Researcher: The target is a DUF5625 domain-containing protein from Gammaproteobacteria.

Target sequence: MVILPMLIGGCAGKAPPAYGDGFPVVKPIDLVHSGATVEARFELPLRETGDPGPSTFLIGFRSGGPRKRPDLKPGDEDFLEEAELPLRVQLWKQNGGEETPVVLHELNRDLPAVWQGTRYQQAKSDVFPYRSAVGADSNSLVKAGKYDMSMAYMEYEVASAESKDLTPGKYRLKVTNLQDNPQIAHLSFELLVANYNVK

Starting nanobody, numbered sequentially: QVQLQESGGGLVQPGGSLRLSCAASGSTFNLLRMGWYRQTPGNQRELVATISSDGRISYADSLKGRFTISRENAENTVYLQMNSLKPEDTAIYYCKYVVFDPRGIAVRYWGQGTQVTVSS

Backbone model:
Amino acid sequence: MVILPMLIGGCAGKAPPAYGDGFPVVKPIDLVHSGATVEARFELPLRETGDPGPSTFLIGFRSGGPRKRPDLKPGDEDFLEEAELPLRVQLWKQNGGEETPVVLHELNRDLPAVWQGTRYQQAKSDVFPYRSAVGADSNSLVKAGKYDMSMAYMEYEVASAESKDLTPGKYRLKVTNLQDNPQIAHLSFELLVANYNVK
Amino acid sequence: QVQLQESGGGLVQPGGSLRLSCAASGSTFNLLRMGWYRQTPGNQRELVATISSDGRISYADSLKGRFTISRENAENTVYLQMNSLKPEDTAIYYCKYVVFDPRGIAVRYWGQGTQVTVSS
């Protein structure tokens, strides 16, 4: 695929490869320019009798780079983990010609952190100004051919789609960057919709 | 839970040195990163230095060369060696540990802070 402008900017800005749609979702996302939008479509399959229903999954992004990440500047991780980086995240279940919004969850940042992530709450709006570093399930990403083994990834959760709010079927996701963030223009980002790496 | 113990702060003359330490007790499985931050009255905390679980070190540009971050792997202890101290280094210094919880979400722990005062 011809993604040429980022390659001209030297090694630090190497554009990620384009992957197809479908879960797990990995698609380029522009976190630098306000108004940039990415859409994704995926299907959650019907489970056989005795299997649990759809799994809780994260909606967020990852940044990949060469191992040891020589592309990082001082403060990059703190910015990605702590700063406001407001994203609009909208998820719909598609039912024939109609769409129903899916309830998303976010970490309650007003409470002390606890084990098991029990401090999640229903999102107050479709705008998510914060995110947390997270481990995505690399096995499912590798199986889908959406994980470059030569890269080191930093992965971040913006929102959580909880299994109790999910049913099998087709979904549409739209993520919009709401802020100019020139301080991270040297990094490459991909939208990430994936299972958690349960530990 | 992780509990952090900071030590090594105090009063020092300009040009002097201090070594801060921060030891973690409790469970620190899946440690991601450790770091030092500082804060003066009326200002936000600012980054001083970080060290990741894989050994990658990062410094604030203005402090590079005077401060050195290091860790003792077996003890989950992070150090900040501060040399050639100046009055503008006067601040409360905080350590921060970042670990993954069982769901794989980063959890941040802060120390209570240790005062460093550089004055003649």
């Amino acid at each position: 695929m011809v993604i040429l402008p980022m390659l001209i900017g030297g090694c630090a800005g190497k554009a990620p490869p384009a992957y197809g749609d479908g879960f797990p979702v990995v698609k380029p996302i522009d976190l630098v320019h306000s108004g940039a939008t990415v859409e994704a479509r995926f299907e959650l399959p019907l489970r056989e009798t005795g299997d649990p229903g759809p799994s809780t999954f994260l909606i967020g992004f990852r940044s990949g780079g060469p191992r040891k990440r020589p592309d990082l500047k001082p403060g990059d991780e703190d910015f990605l983990e702590e700063a406001e980086l407001p994203l609009r995240v909208q998820l719909w279940k598609q039912n024939g010609g109609e769409e129903t919004p899916v309830v998303l969850h976010e970490l309650n940042r007003d409470l002390p952190a606890v084990w098991q992530g029990t401090r999640y709450q229903q999102a107050k709006s479709d705008v998510f100004p914060y995110r947390s570093a997270v481990g995505a399930d690399s096995n499912s990403l590798v199986k889908a051919g959406k994980y470059d083994m030569s890269m080191a990834y930093m992965e971040y959760e913006v929102a959580s789609a909880e299994s109790k709010d999910l049913t099998p079927g087709k979904y549409r996701l739209k993520v919009t960057n709401l802020q100019d963030n020139p301080q991270i223009a040297h990094l490459s980002f991909e939208l990430l919709v994936a299972n958690y790496n349960v530990k | 839970q992780v509990q952090l113990q900071e030590s090594g702060g105090g009063l020092v003359q300009p040009g002097g040195s201090l070594r801060l330490s921060c030891a973690a007790s409790g469970s620190t499985f899946n440690l991601l990163r450790m770091g030092w931050y500082r804060q003066t009255p009326g200002n936000q905390r600012e980054l001083v230095a970080t060290i990741s679980s894989d050994g990658r070190i990062s410094y604030a540009d203005s402090l590079k060369g005077r401060f050195t971050i290091s860790r003792e792997n077996a003890e989950n202890t992070v150090y900040l060696q501060m040399n050639s101290l100046k009055p503008e280094d006067t601040a409360i210094y905080y350590c921060k540990y970042v670990v993954f919880d069982p769901r794989g979400i980063a959890v941040r722990y802060w120390g209570q802070g240790t005062q460093v005062t550089v004055s003649s």

Modeller: All structures and outcomes here are computed, not measured by experiment.

Researcher: The first trial is L32P+R33H+D101S. In the binder's CDR1, Leu32 grazes target Ala133, and Arg33 forms salt bridges with target Glu77 and Glu81. CDR3's Asp101 brushes target Val114, Trp115 and Gly117. Would this hurt the binder's grip?

Modeller: Yes, predicted binding weakens, and no reliable pose emerges. Histidine is short and mostly neutral, so it may lose the salt bridges, though the other mutations could contribute.

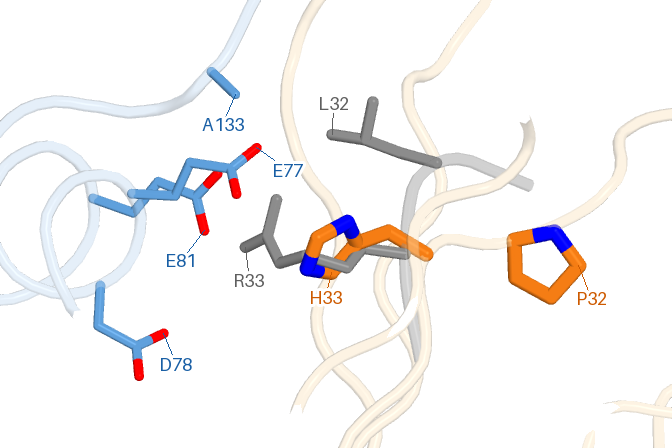
R33H and L32P on the earlier pose near Glu77, Glu81 and Ala133, with old side chains gray, new ones orange and target residues blue. The close-ups each come from a single predicted structure, whose polar contacts are dashed; some don't hold up in repeat predictions, and the text doesn't count them.

Researcher: Next is F29H+Y59R+R103Y. Phe29 rests on target Trp115, and CDR2's Tyr59 grazes Pro74. CDR3's Arg103 contacts the target's Tyr120, Tyr196, Ser160 and Glu162. Is it worth synthesizing for tighter binding?

Modeller: Likely yes: predicted binding improves, making this the running best. His29 has no steady contact, Arg59 still grazes Pro74, and Tyr103 only brushes target Trp115 and Arg119. These sparser contacts don't explain the gain.

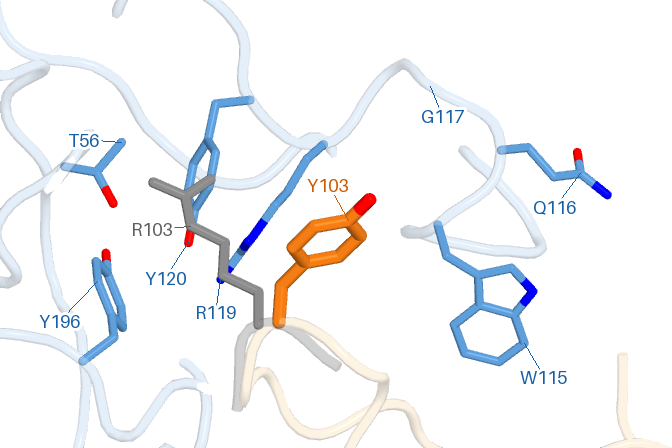
R103Y near target Trp115, Arg119, Tyr120 and Tyr196.

Researcher: Consider R56Y+D101G+Y109R. CDR2's Arg56 lies against target Lys68 and Arg69 and pairs with Glu77. Asp101 now rests on target Trp115, while binder Tyr109 has no steady partner. Is this stronger than the running best?

Modeller: No, it is predicted to be far weaker, without a dependable pose. Tyrosine cannot replace the salt bridge, and glycine may loosen CDR3.

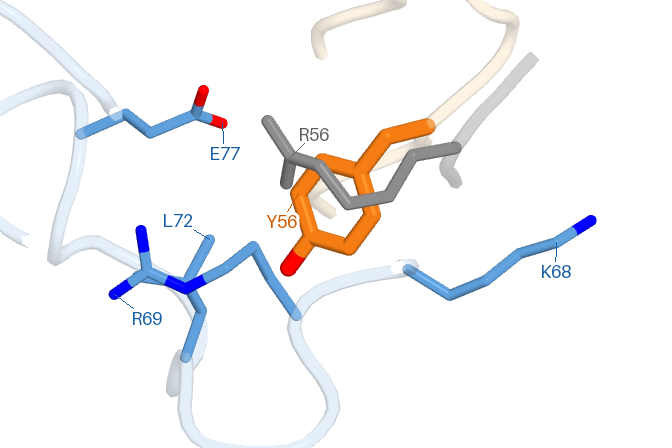
R56Y near target Lys68, Arg69 and Glu77.

Researcher: Tell me whether R56K+S58W+Y103L affects binding. Arg56 pairs with target Glu77, CDR2's Ser58 grazes Pro74, and Tyr103 brushes Trp115 and Arg119.

Modeller: It seems to: modelled binding falls sharply, and the pose is unresolved. Lysine keeps the charge but has less reach, and tryptophan may crowd Pro74.

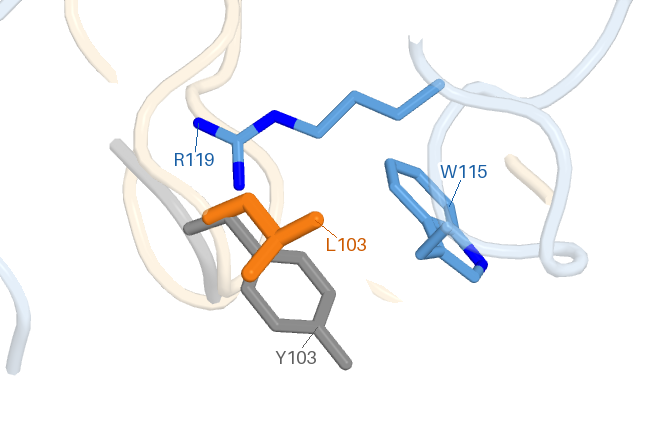
Y103L on the earlier pose near target Trp115 and Arg119.

Researcher: Would R33F+D101S hurt the grip? Arg33 bridges target Glu77 and Glu81, and Asp101 sits against Trp115.

Modeller: Yes, severely, in the prediction, which finds no convincing pose. An uncharged ring probably suits that acidic helix poorly, but Asp101 changes too.

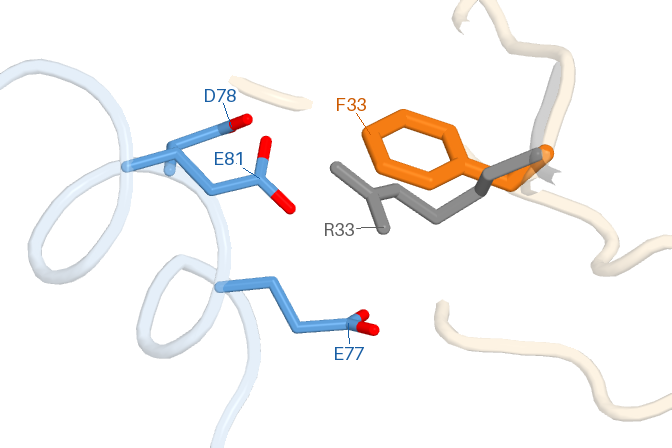
R33F on the earlier pose near target Glu77, Asp78 and Glu81.

Researcher: In D54S+Y103F+V107T, CDR2's Asp54 starts with a backbone hydrogen bond to target Lys68. Tyr103 brushes Trp115 and Arg119, and CDR3's Val107 has no steady contact. Is it worth making?

Modeller: Probably not; predicted binding looks unchanged. Ser54 loses the bond, while Phe103 settles on target Trp115 and Thr107 on Ala113. Loss and gains may cancel.

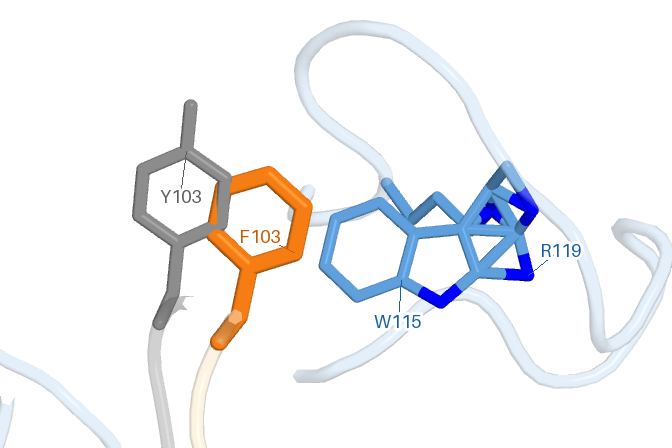
Y103F near target Trp115 and Arg119.

Researcher: Is R56K+S58G stronger than the running best? Arg56 contacts target Lys68, Arg69 and Glu77, and Ser58 skims Pro74.

Modeller: No, it is computed to be much weaker, with no trustworthy pose. Lys56 has now fared badly beside both a large and a tiny residue 58, suggesting that arginine's shape matters as well as its charge.

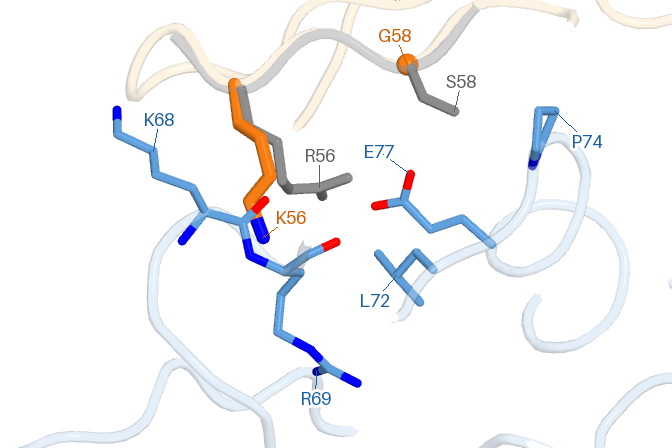
R56K and S58G on the earlier pose near target Lys68, Pro74 and Glu77.

Researcher: Does R33Y+A106G+R108K affect binding? Arg33 bridges the target's glutamates. In CDR3, Ala106 packs against target Ala133 and bonds to its backbone, and Arg108 pairs with Glu82, near target Arg109.

Modeller: It seems to: predicted binding drops steeply, leaving no clear pose. Tyr33 has no charge, glycine may loosen the backbone pairing, and lysine offers fewer hydrogen bonds. Any could be responsible.

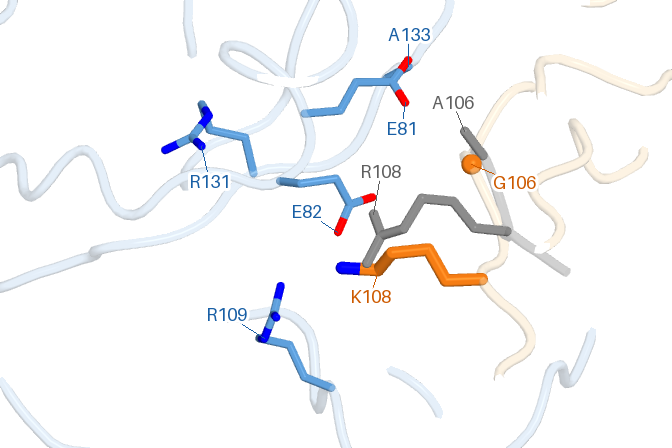
R108K and A106G near target Glu82, Arg109 and Ala133.

Researcher: Would R33K+D101L hurt the grip? The old partners are target Glu77 and Glu81 for Arg33, and Trp115 for Asp101.

Modeller: Yes, predicted binding is far weaker, and the pose is uncertain. Lysine may not span both glutamates, but every Arg33 mutation so far has company, so its share is unknown.

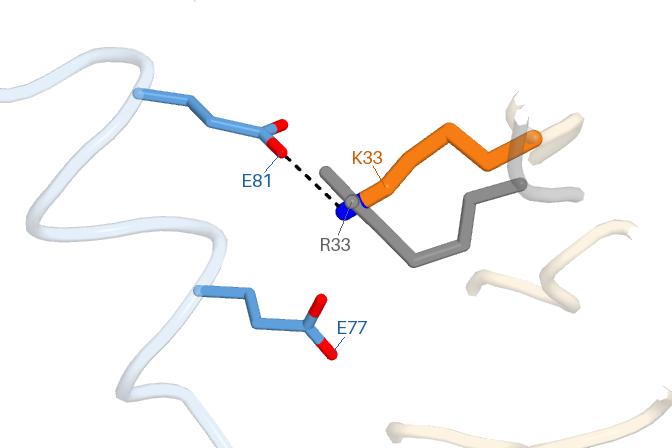
R33K near target Glu77 and Glu81.

Researcher: S58D+R59Y changes two CDR2 residues that both graze target Pro74, and restores the original tyrosine. Is it worth synthesizing?

Modeller: Likely yes. The predicted gain is large, and this becomes the running best. Asp58 packs against Pro74 despite the like charge of target Glu77 nearby, Tyr59 still only grazes the proline, and binder Arg33 adds a salt bridge to target Asp78. A better seat on the acidic helix may explain it, though neither mutation is tested alone.

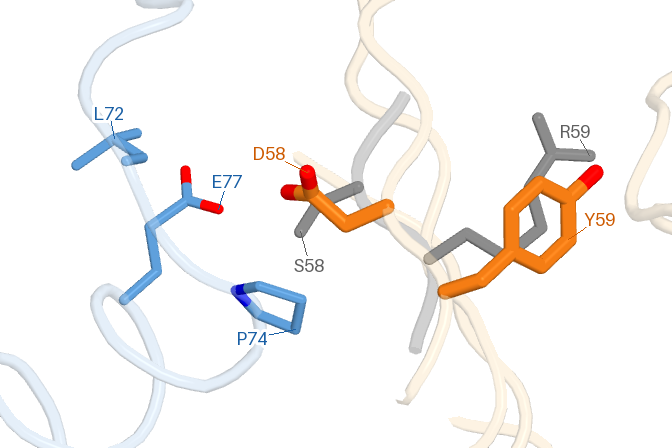
S58D and R59Y near target Leu72, Pro74 and Glu77.

Researcher: Next is N30I+D101L. CDR1's Asn30 has no steady contact, and Asp101 now forms a salt bridge with target Arg119. Is it stronger than the running best?

Modeller: No, far weaker by prediction, with no settled pose. Leucine cannot pair with Arg119, which is the likelier cause.

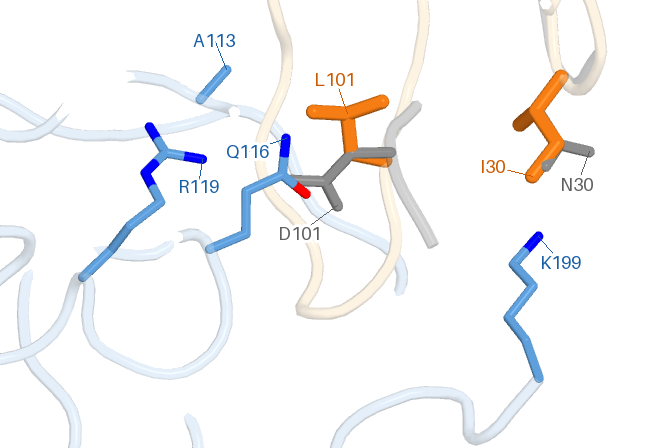
D101L and N30I on the earlier pose near target Gln116 and Arg119.

Researcher: Tell me whether D58Y+D101L affects binding. Asp58 rests on target Pro74, and Asp101 pairs with Arg119.

Modeller: It seems to: computed binding weakens greatly, again without a credible pose. Leu101 is common to three poor variants, casting suspicion on it and leaving Tyr58 hard to judge.

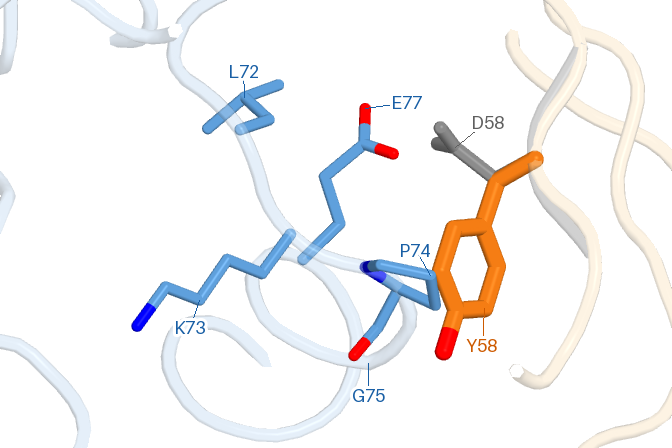
D58Y on the earlier pose near target Pro74 and Glu77.

Researcher: Would Y59F+D101N+Y103H hurt the grip? Tyr59 skims target Pro74, Asp101 pairs with Arg119, and Tyr103 now lies on Gln116 and Gly117.

Modeller: Yes, heavily, and the predicted pose shifts. Phe59 brushes target Pro74 and Gly75, His103 grazes Tyr196 and Val198, and Asn101 has no steady partner. Binder Arg33 loses target Asp78, although Lys96 gains Glu81. Asparagine is nearly aspartate's shape, so the missing charge may matter.

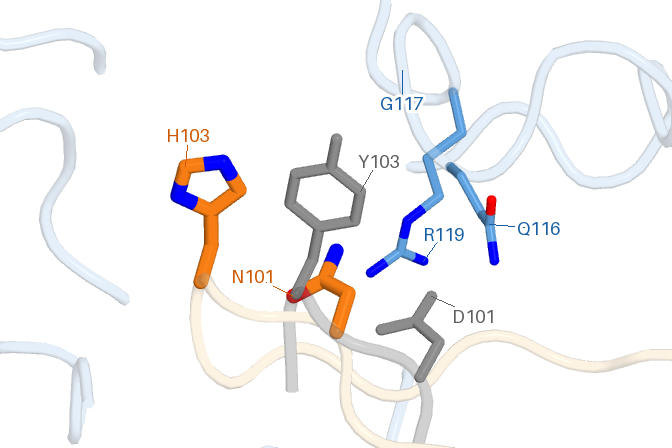
Y103H and D101N near target Gln116, Gly117 and Arg119.

Researcher: Is Y59K+G104L worth making? Tyr59 grazes target Pro74, and CDR3's Gly104 brushes the target loop from Ala133 to Gly135.

Modeller: Probably not; modelled binding stays about level. Lys59 skims target Pro74 and Gly75, and Leu104 bonds to the Gly135 backbone and packs against Asn197. Binder Arg33 loses Asp78 and Asp54 loses Lys68, perhaps offsetting the gains.

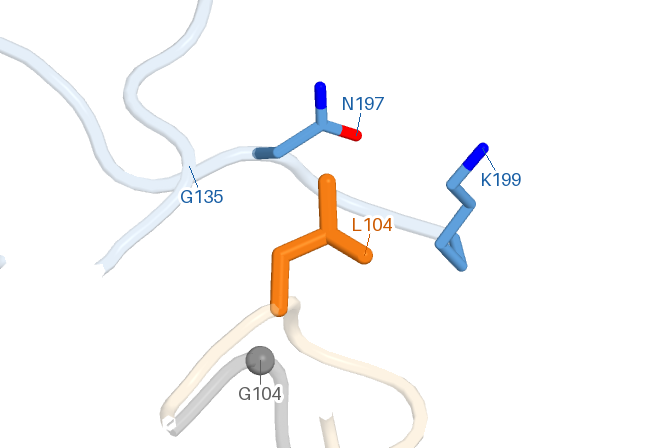
G104L near target Gly135, Asn197 and Lys199.

Researcher: Consider D54S+D58G+I105V. Asp54 bonds to target Lys68, Asp58 rests on Pro74, and CDR3's Ile105 lightly touches a patch including Tyr120, Val134 and Glu157. Is it stronger than the running best?

Modeller: No, it is predicted to be weaker. Ser54 and Gly58 only graze their partners, Val105 no longer reaches Glu157, and binder Arg33 loses its salt bridge to target Glu77. Smaller side chains may leave the interface looser.

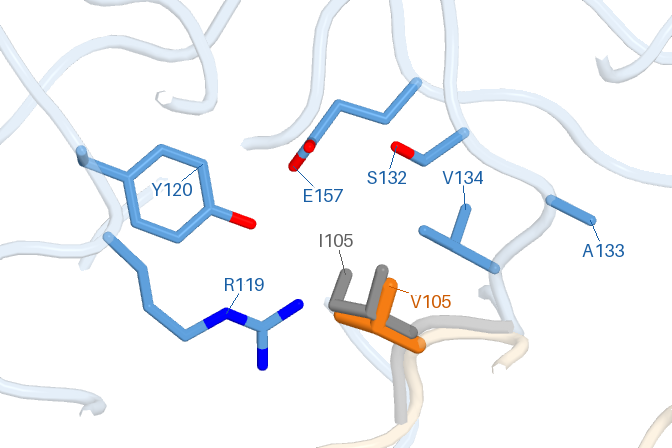
I105V near target Tyr120, Val134 and Glu157.

Researcher: Does D54N+G104D affect binding? Asp54 bonds to target Lys68, and Gly104 skims the Gly135 loop.

Modeller: It seems to: predicted binding is much weaker. Asn54 has no steady contact, while Asp104 hydrogen-bonds to target Gly135 and Asn197. Burying a charge there could be costly, but the contacts don't explain so large a drop.

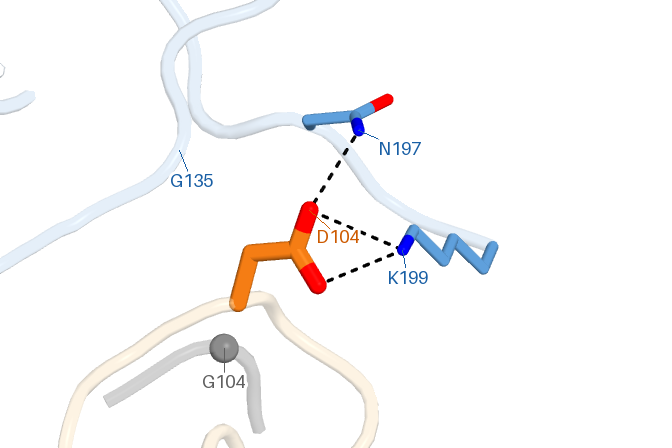
G104D near target Gly135, Asn197 and Lys199.

Researcher: Would F100W+Y103R hurt the grip? CDR3's Phe100 sits on target Val134, and Tyr103 on Gln116 and Gly117.

Modeller: Yes, the predicted loss is large. Trp100 covers target Ala133 and Val134, and Arg103 keeps Gln116. However, binder Arg33 and Lys96 both lose their salt bridges to target Asp78. The bigger ring may pull the binder out of register.

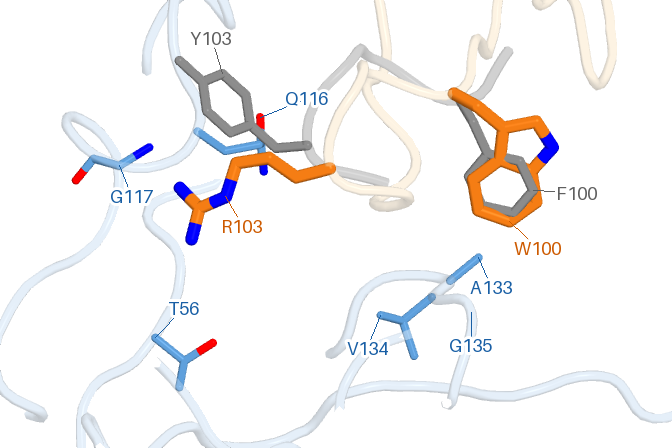
Y103R and F100W near target Gln116, Gly117, Ala133 and Val134.

Researcher: Is R56M+G104A worth synthesizing? Arg56 bonds to the backbone of target Lys68 and pairs with Glu77, and Gly104 brushes the Gly135 loop.

Modeller: No, it is expected to bind far worse. Ala104 contacts target Gly135 and Asn197, but Met56 only grazes Lys68 and Leu72, and binder Arg33 loses Asp78. Since the bulkier Leu104 appears tolerated, losing Arg56 is the likelier cause.

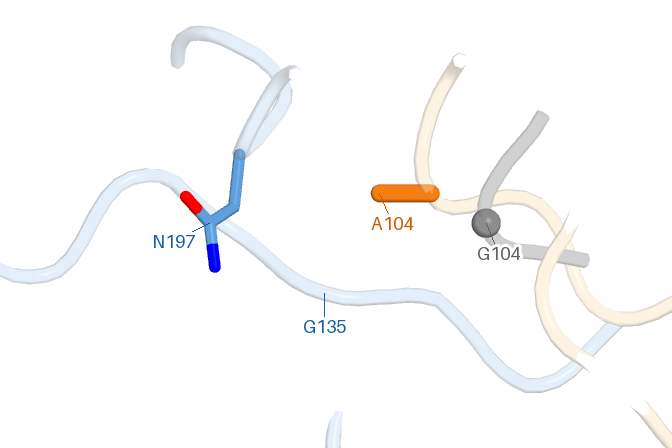
G104A near target Gly135 and Asn197.

Researcher: Which design is best overall?

Modeller: The one from the S58D+R59Y trial, which differs from the start by F29H+S58D+R103Y. It has a confident modelled interface and is predicted to bind far better than the start.

Final sequence: QVQLQESGGGLVQPGGSLRLSCAASGSTHNLLRMGWYRQTPGNQRELVATISSDGRIDYADSLKGRFTISRENAENTVYLQMNSLKPEDTAIYYCKYVVFDPYGIAVRYWGQGTQVTVSS

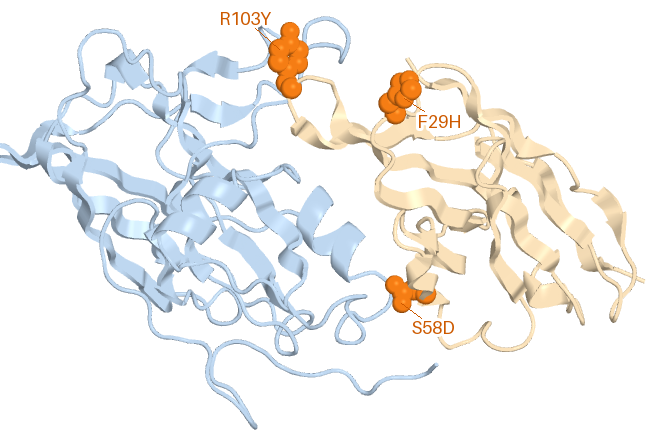
The final complex, with the target pale blue, the binder pale orange and side chains that differ from the start as orange spheres.

Researcher: What does this target want from a binder?

Modeller: The predictions favor positive side chains facing its acidic helix. Binder Arg33 meets target Glu77, Asp78 and Glu81, Arg56 meets Glu77, Lys96 meets Asp78 and Glu82, and Arg108 meets Glu82. Framework Tyr37 adds a hydrogen bond to Asp78.

Around that core, they favor aspartate at binder position 101 for target Arg119 and at 58 against Pro74. In CDR3, Phe100 covers target Val134, a small Ala106 pairs with the Ala133 backbone, and position 103 suits tyrosine or perhaps phenylalanine. Position 59 looks more forgiving.

They argue against replacing Arg33, Arg56 or Asp101, even conservatively, and against adding CDR3 contacts at the expense of the helix salt bridges. Because every trial combines mutations, these preferences remain inferences.